Scientist: The target is a TsaA-like domain-containing protein from Selenomonadaceae: MQLQEIGVVHNDYKNLTDIPRQGHMSEEISEIEIHPAFTDGLLKIEQNKYLIVLYWAHLAKRDILKTLPPMSKEIHGVFASRSPGRPNPLSLCIAELIAREGTILRVKGLDALDGSSIIDIKPYTRMDVIQLP

The starting minibinder is: QITESETLIYLYEEVEKRLEDVGDDFEKILEALAKFVKENGMDPDEAFNVVWYVADNNGYSNAQYQKMSASVAKYL

Computed backbone of the complex, before any changes:
Amino acid sequence: MQLQEIGVVHNDYKNLTDIPRQGHMSEEISEIEIHPAFTDGLLKIEQNKYLIVLYWAHLAKRDILKTLPPMSKEIHGVFASRSPGRPNPLSLCIAELIAREGTILRVKGLDALDGSSIIDIKPYTRMDVIQLP
Amino acid sequence: QITESETLIYLYEEVEKRLEDVGDDFEKILEALAKFVKENGMDPDEAFNVVWYVADNNGYSNAQYQKMSASVAKYL
């Protein structure tokens, strides 16, 4: 199985102290450049205020299956946690879509490094919100 | 090779003490963390866990975590 990179992240995160904290509340803008082969997939994307962005965390540790989550006293498997170390470091971030200019999406709240590969994009919708007890 | 939660709990407590006076500057935290990892002779799995713990406690992004992890790996 081989994934196709559909785009690449561009941002100014050269100083790690300037990188916003995790989450969609970030004020910093990133650009997602979609490769020409996939541009038709952007049709009507502007109708969405928020996007689920799946990107590859290319510097993450991959040869680990068990970890102690920071808030736990017990070892968990990486799939039973949000461990950034995992066999396939496919990262999920919800970002606000600010604008589209051709093949460029301008988004807020993306926590990916400059040069990160975009694997997929989906609308973030009401169906993604599960009310937990 | 994660062996026991008790070892990691101890390392989490010790890294908290090491970082107590460092403040919130990312580069200073990274420098102190790298020194802590080296001084304690951590294996790669232990170092991964300590880095994640520190990043989580400081609310660092995935991007910041990745840079921290890559930087610390030089001393393993």

Every structure and outcome here is a computed prediction, not a laboratory measurement.

What happens in the first trial, with S5A, Y53N, N62A and K67V?

Colleague: Predicted binding is about unchanged, so the starting design remains the reference, our running best. In the binder's third helix, N53 adds a hydrogen bond to the backbone of target L68. In the fourth, A62 cannot keep asparagine's bonds to target Y55 and S91. Gains and losses may cancel.

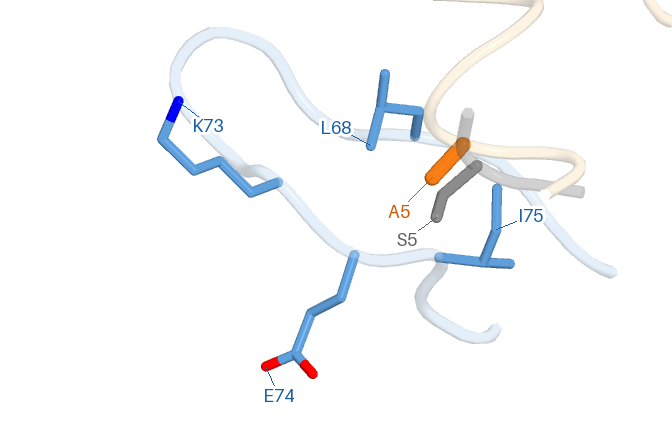
S5A near target L68, K73 and I75, with the old side chain gray, the new one orange and target residues blue. Here and below, any dashes link polar atoms that lie close in one sampled model; the description keeps to bonds found in a majority of the models.

Scientist: What about D56Y alone?

Colleague: The modelled interaction gets stronger, and this becomes the reference. The aspartate in helix 3 touched target P70, while tyrosine also reaches M71. An aromatic ring probably suits these nonpolar neighbours better than a charge does.

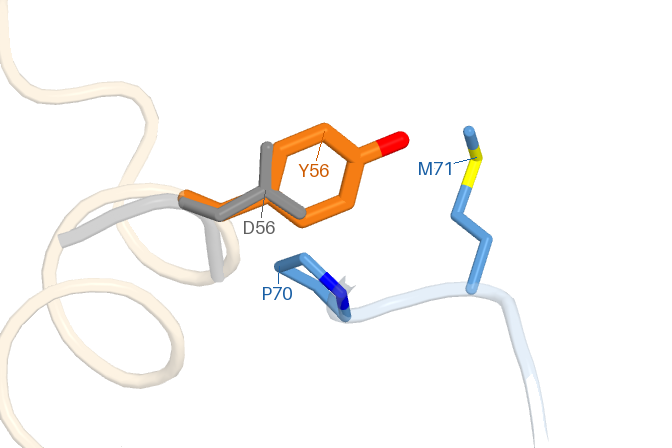
D56Y beside target P70 and M71.

Scientist: And Y53N with S71K?

Colleague: The modelled interface deteriorates sharply, with no reliable placement of the binder to explain why. Binder S71 had no consistent target contact. Y53N was tolerated earlier, which casts suspicion on S71K or the combination, but neither is isolated.

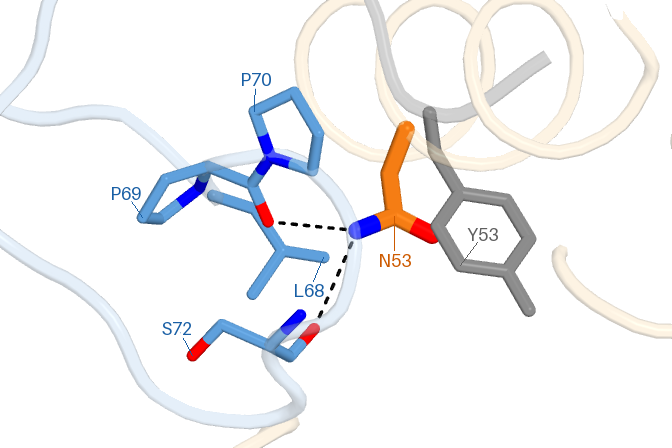
Y53N near target L68, P69 and P70.

Scientist: How does Q64K fare?

Colleague: It comes out level in silico and is not kept. Lysine in helix 4 still lies against target I19 but loses glutamine's hydrogen bond to that residue's backbone, so the bond appears dispensable.

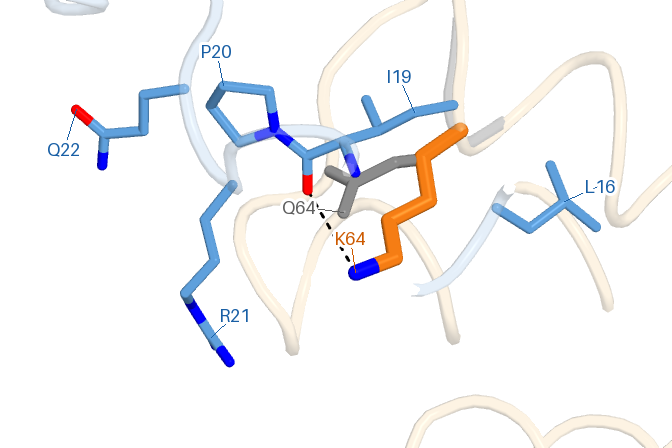
Q64K near target I19, P20 and R21.

Scientist: What do E4D and L8N do in helix 1?

Colleague: They are predicted to impair binding, and the binder's position becomes uncertain. Binder E4 had no stable contact, whereas L8 rested against target L68. Making that hydrophobic contact polar is a plausible cause, though aspartate and asparagine also favor helices less.

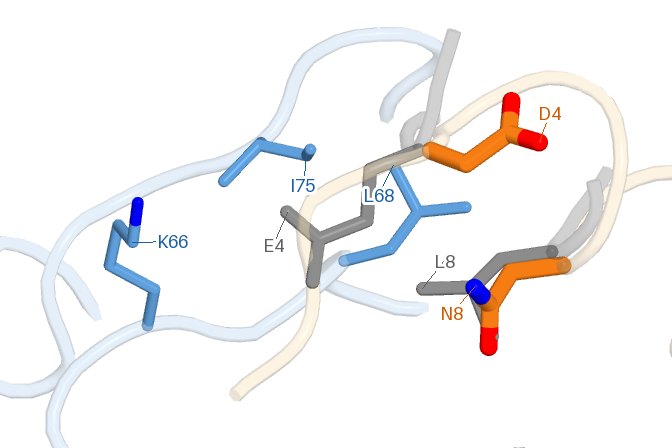
L8N and E4D near target K66, L68 and I75.

Scientist: Next come S5A, F48H, Q64K and K67V.

Colleague: That set outperforms the reference in silico and replaces it. In helix 3, histidine keeps most of phenylalanine's contacts, including target I64 and P84, and adds a hydrogen bond to S83. Binder K64 now bonds to the backbone of target P20, V67 meets target L16 and I19, and A5 stays against target I75. A ring that can hydrogen-bond may suit position 48, but the credit belongs to the set.

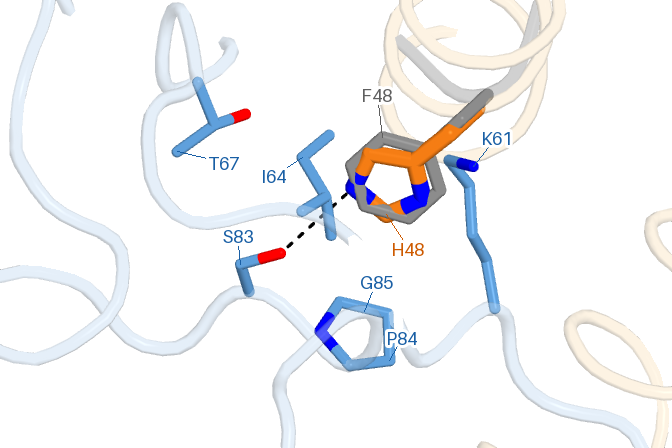
F48H among target K61, I64, S83 and P84.

Scientist: What follows from Y12I, P44S, N49S and Y53N?

Colleague: The modelled interface improves, and all four are carried forward. Binder S44 gains a hydrogen bond to target K61, which proline hardly reached. Binder S49 preserves the bonds to target T67 and the L68 backbone. Binder I12 gives up tyrosine's bond to that backbone, but N53 supplies one while still touching target P70. Small polar side chains seem to fit this loop's exposed backbone, although their separate effects are unknown.

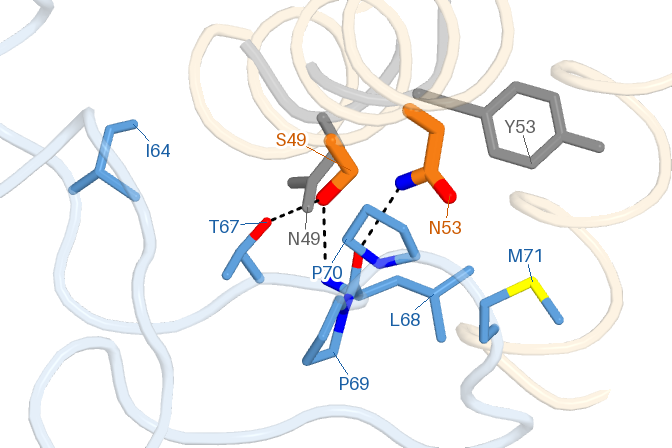
N49S and Y53N along target T67, L68 and P70.

Scientist: And D45E with A73S?

Colleague: The pair is predicted to improve binding, giving a new reference. Binder D45 only lay against target I64, whereas glutamate also contacts K66 and hydrogen-bonds to the backbone of L65 and K66. Its extra reach is a likely reason. Binder S73 only grazes target K61, but a bond also appears between binder S69 and the target L59 backbone, so A73S may contribute.

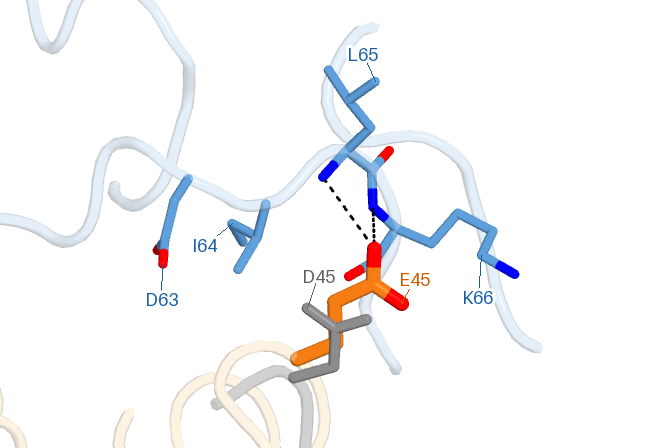
D45E beside target I64, L65 and K66.

Scientist: How about A5L and N53E?

Colleague: The modelled interaction gets weaker. Leucine extends from target I75 to L68 and K73, but glutamate loses the bond that binder N53 made to the L68 backbone. Unlike asparagine, a charged glutamate cannot donate a hydrogen bond, which might outweigh the added packing.

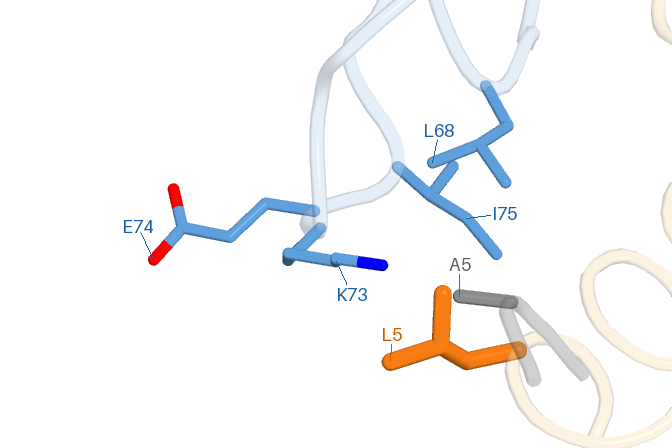
A5L near target L68, K73 and I75.

Scientist: What comes of A5H, G23E, N62W and K64M?

Colleague: They underperform badly in silico. Tryptophan reaches target P84 but forfeits binder N62's hydrogen bonds to target Y55 and S91, and methionine drops the bond to the target P20 backbone. Binder A63 also loses its backbone bond to target D111. Binder H5 adds contact with target E74, while E23 finds no lasting partner. Bulk at 62 may unseat helix 4, since alanine there accompanied no overall decline.

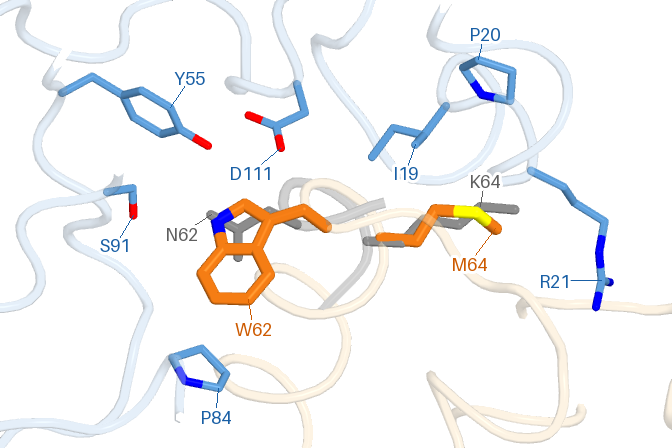
N62W and K64M with target I19, P20, Y55, S91 and D111.

Scientist: And G23P, E27D, I29V and Y65L?

Colleague: Predicted binding holds steady, and the reference stays. Binder P23 remains at the fringe, while D27 and V29 in helix 2 retain contact with target T17 and R21, respectively. In helix 4, leucine loses target A60 but still covers P84, which may be enough.

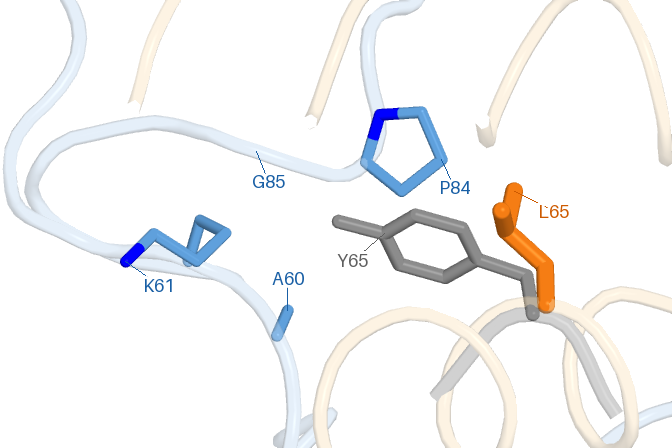
Y65L near target A60 and P84.

Scientist: What happens with W52E, N62K, K64I and V67M?

Colleague: They are predicted to impair binding severely. Binder W52 spanned the target loops carrying P69, P70, R82 and P84. Glutamate hydrogen-bonds to target T67 and S83 but covers much less surface. Binder K62 trades its predecessor's hydrogen bonds for a positive charge near target R82. Either change could be costly. Binder I64 also loses the target P20 bond, and M67's wider hydrophobic contact does not rescue the set.

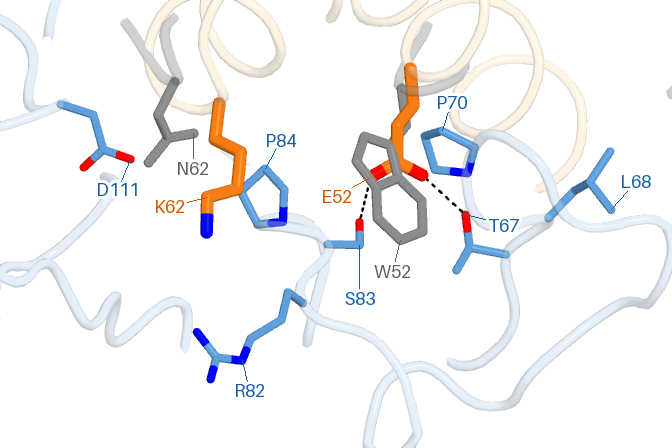
W52E and N62K near target T67, P70, R82, S83 and P84.

Scientist: Then E45D, A63H, Y65D and L76M?

Colleague: The modelled interaction gets much weaker. The shorter binder D45 loses its backbone bonds to target L65 and K66, and D65 scarcely reaches target P84. Binder H63 adds contacts with target Y13 and L16, but its size may shift helix 4, where Q66 and A70 lose packing. The terminal M76 has no regular target contact.

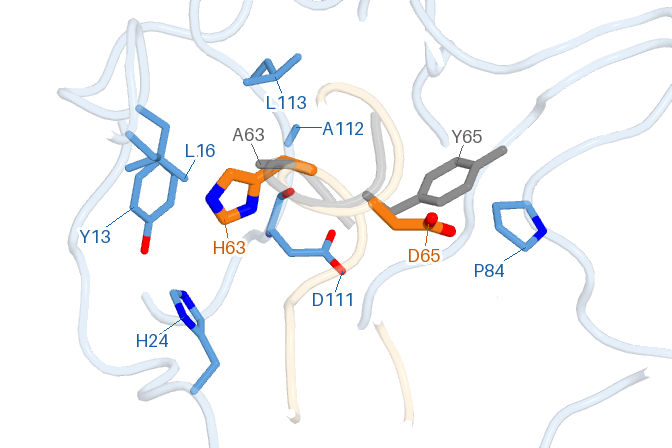
A63H and Y65D with target Y13, L16, P84 and L113.

Scientist: What about Y65A with L76F?

Colleague: This pair underperforms in silico. Alanine loses tyrosine's contacts with target A60 and P84, and other hydrogen bonds along helix 4 disappear. Binder residue 76 only brushes target K61 before and after, so the missing bulk at 65 is the likelier cause.

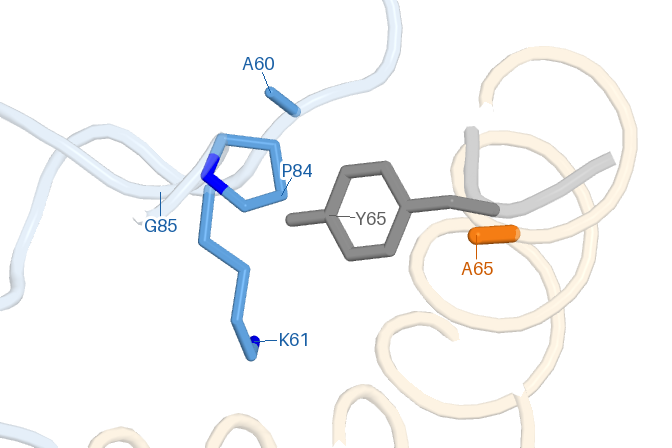
Y65A near target A60 and P84.

Scientist: And E27D, S44D, A63F and Y65F?

Colleague: The modelled interface deteriorates greatly. Binder F63 touches target Y13 but loses the backbone bond to D111, again suggesting that a large residue fits poorly here. Binder D44 forms a salt bridge with target K61, yet sits near the like-charged D63, to which serine hydrogen-bonded. Binder D27 leaves target T17, and although F65 keeps target P84, binder H48 and W52 lose it. No single culprit is established.

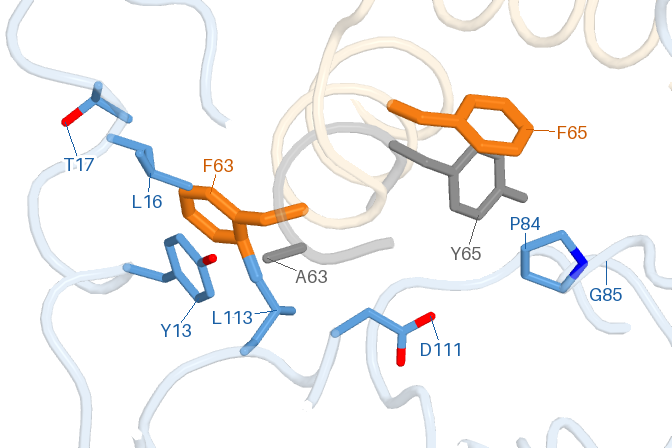
A63F and Y65F with target Y13, P84, D111 and L113.

Scientist: What do G23P and L76V do?

Colleague: They leave predicted binding much the same and are not kept. The original residues only skimmed target R21 and K61, and their replacements make no dependable contact, so both positions look peripheral.

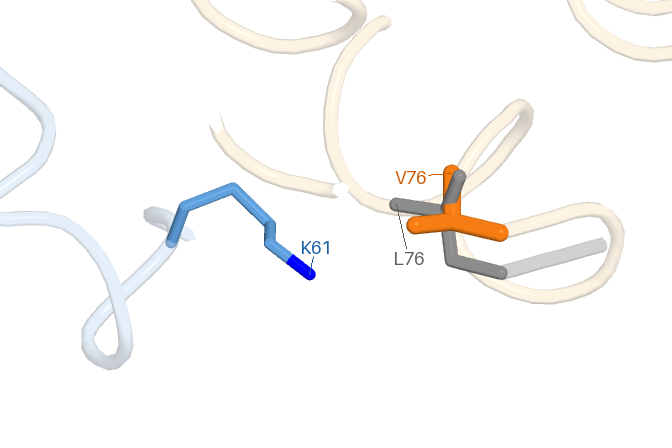
L76V near target K61.

Scientist: Which design is best overall?

Colleague: The reference from trial 8, carrying S5A, Y12I, P44S, D45E, F48H, N49S, Y53N, D56Y, Q64K, K67V and A73S. It far outperforms the start in silico and has a confidently modelled interface, though whether it really binds is unknown.

Its sequence is: QITEAETLIYLIEEVEKRLEDVGDDFEKILEALAKFVKENGMDSEEAHSVVWNVAYNNGYSNAKYQVMSASVSKYL

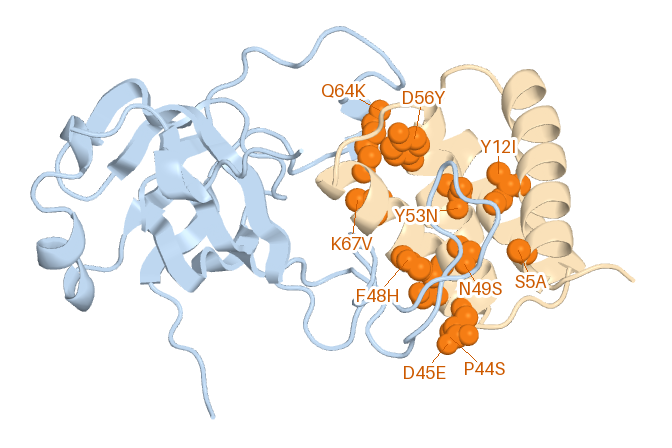
The final complex, with the target pale blue, the binder pale orange and side chains that differ from the start as orange spheres.

Scientist: So what does this target want from a binder?

Colleague: The predictions favor an interface carried by helices 3 and 4. In helix 3, they favor broad aromatic side chains at binder 52 and 56, around target P70. Only tyrosine at 56 improved the prediction as a lone mutation, so the rest is inferred from combinations. Polar residues line the neighbouring target loops: serine at binder 44 and 49, the longer glutamate at 45, histidine at 48 and asparagine at 53, several of them bonding to the target's backbone.

In helix 4, the predictions favor asparagine at binder 62 for target Y55 and S91, a small residue at 63 beside target D111, and a sizeable hydrophobic one at 65 against target P84. Binder Q66, never varied, bonds to the backbone of target H58 and L59. Nonpolar contact from binder L8 to target L68 also appears useful.

The changes to avoid, on this computed evidence, are bulk at binder 62 or 63, a tiny or charged residue at 65, a polar one at 8, glutamate at 52 or 53, and like charges beside target R82 or D63. Extra contacts repeatedly fail to help when existing hydrogen bonds are lost along the way.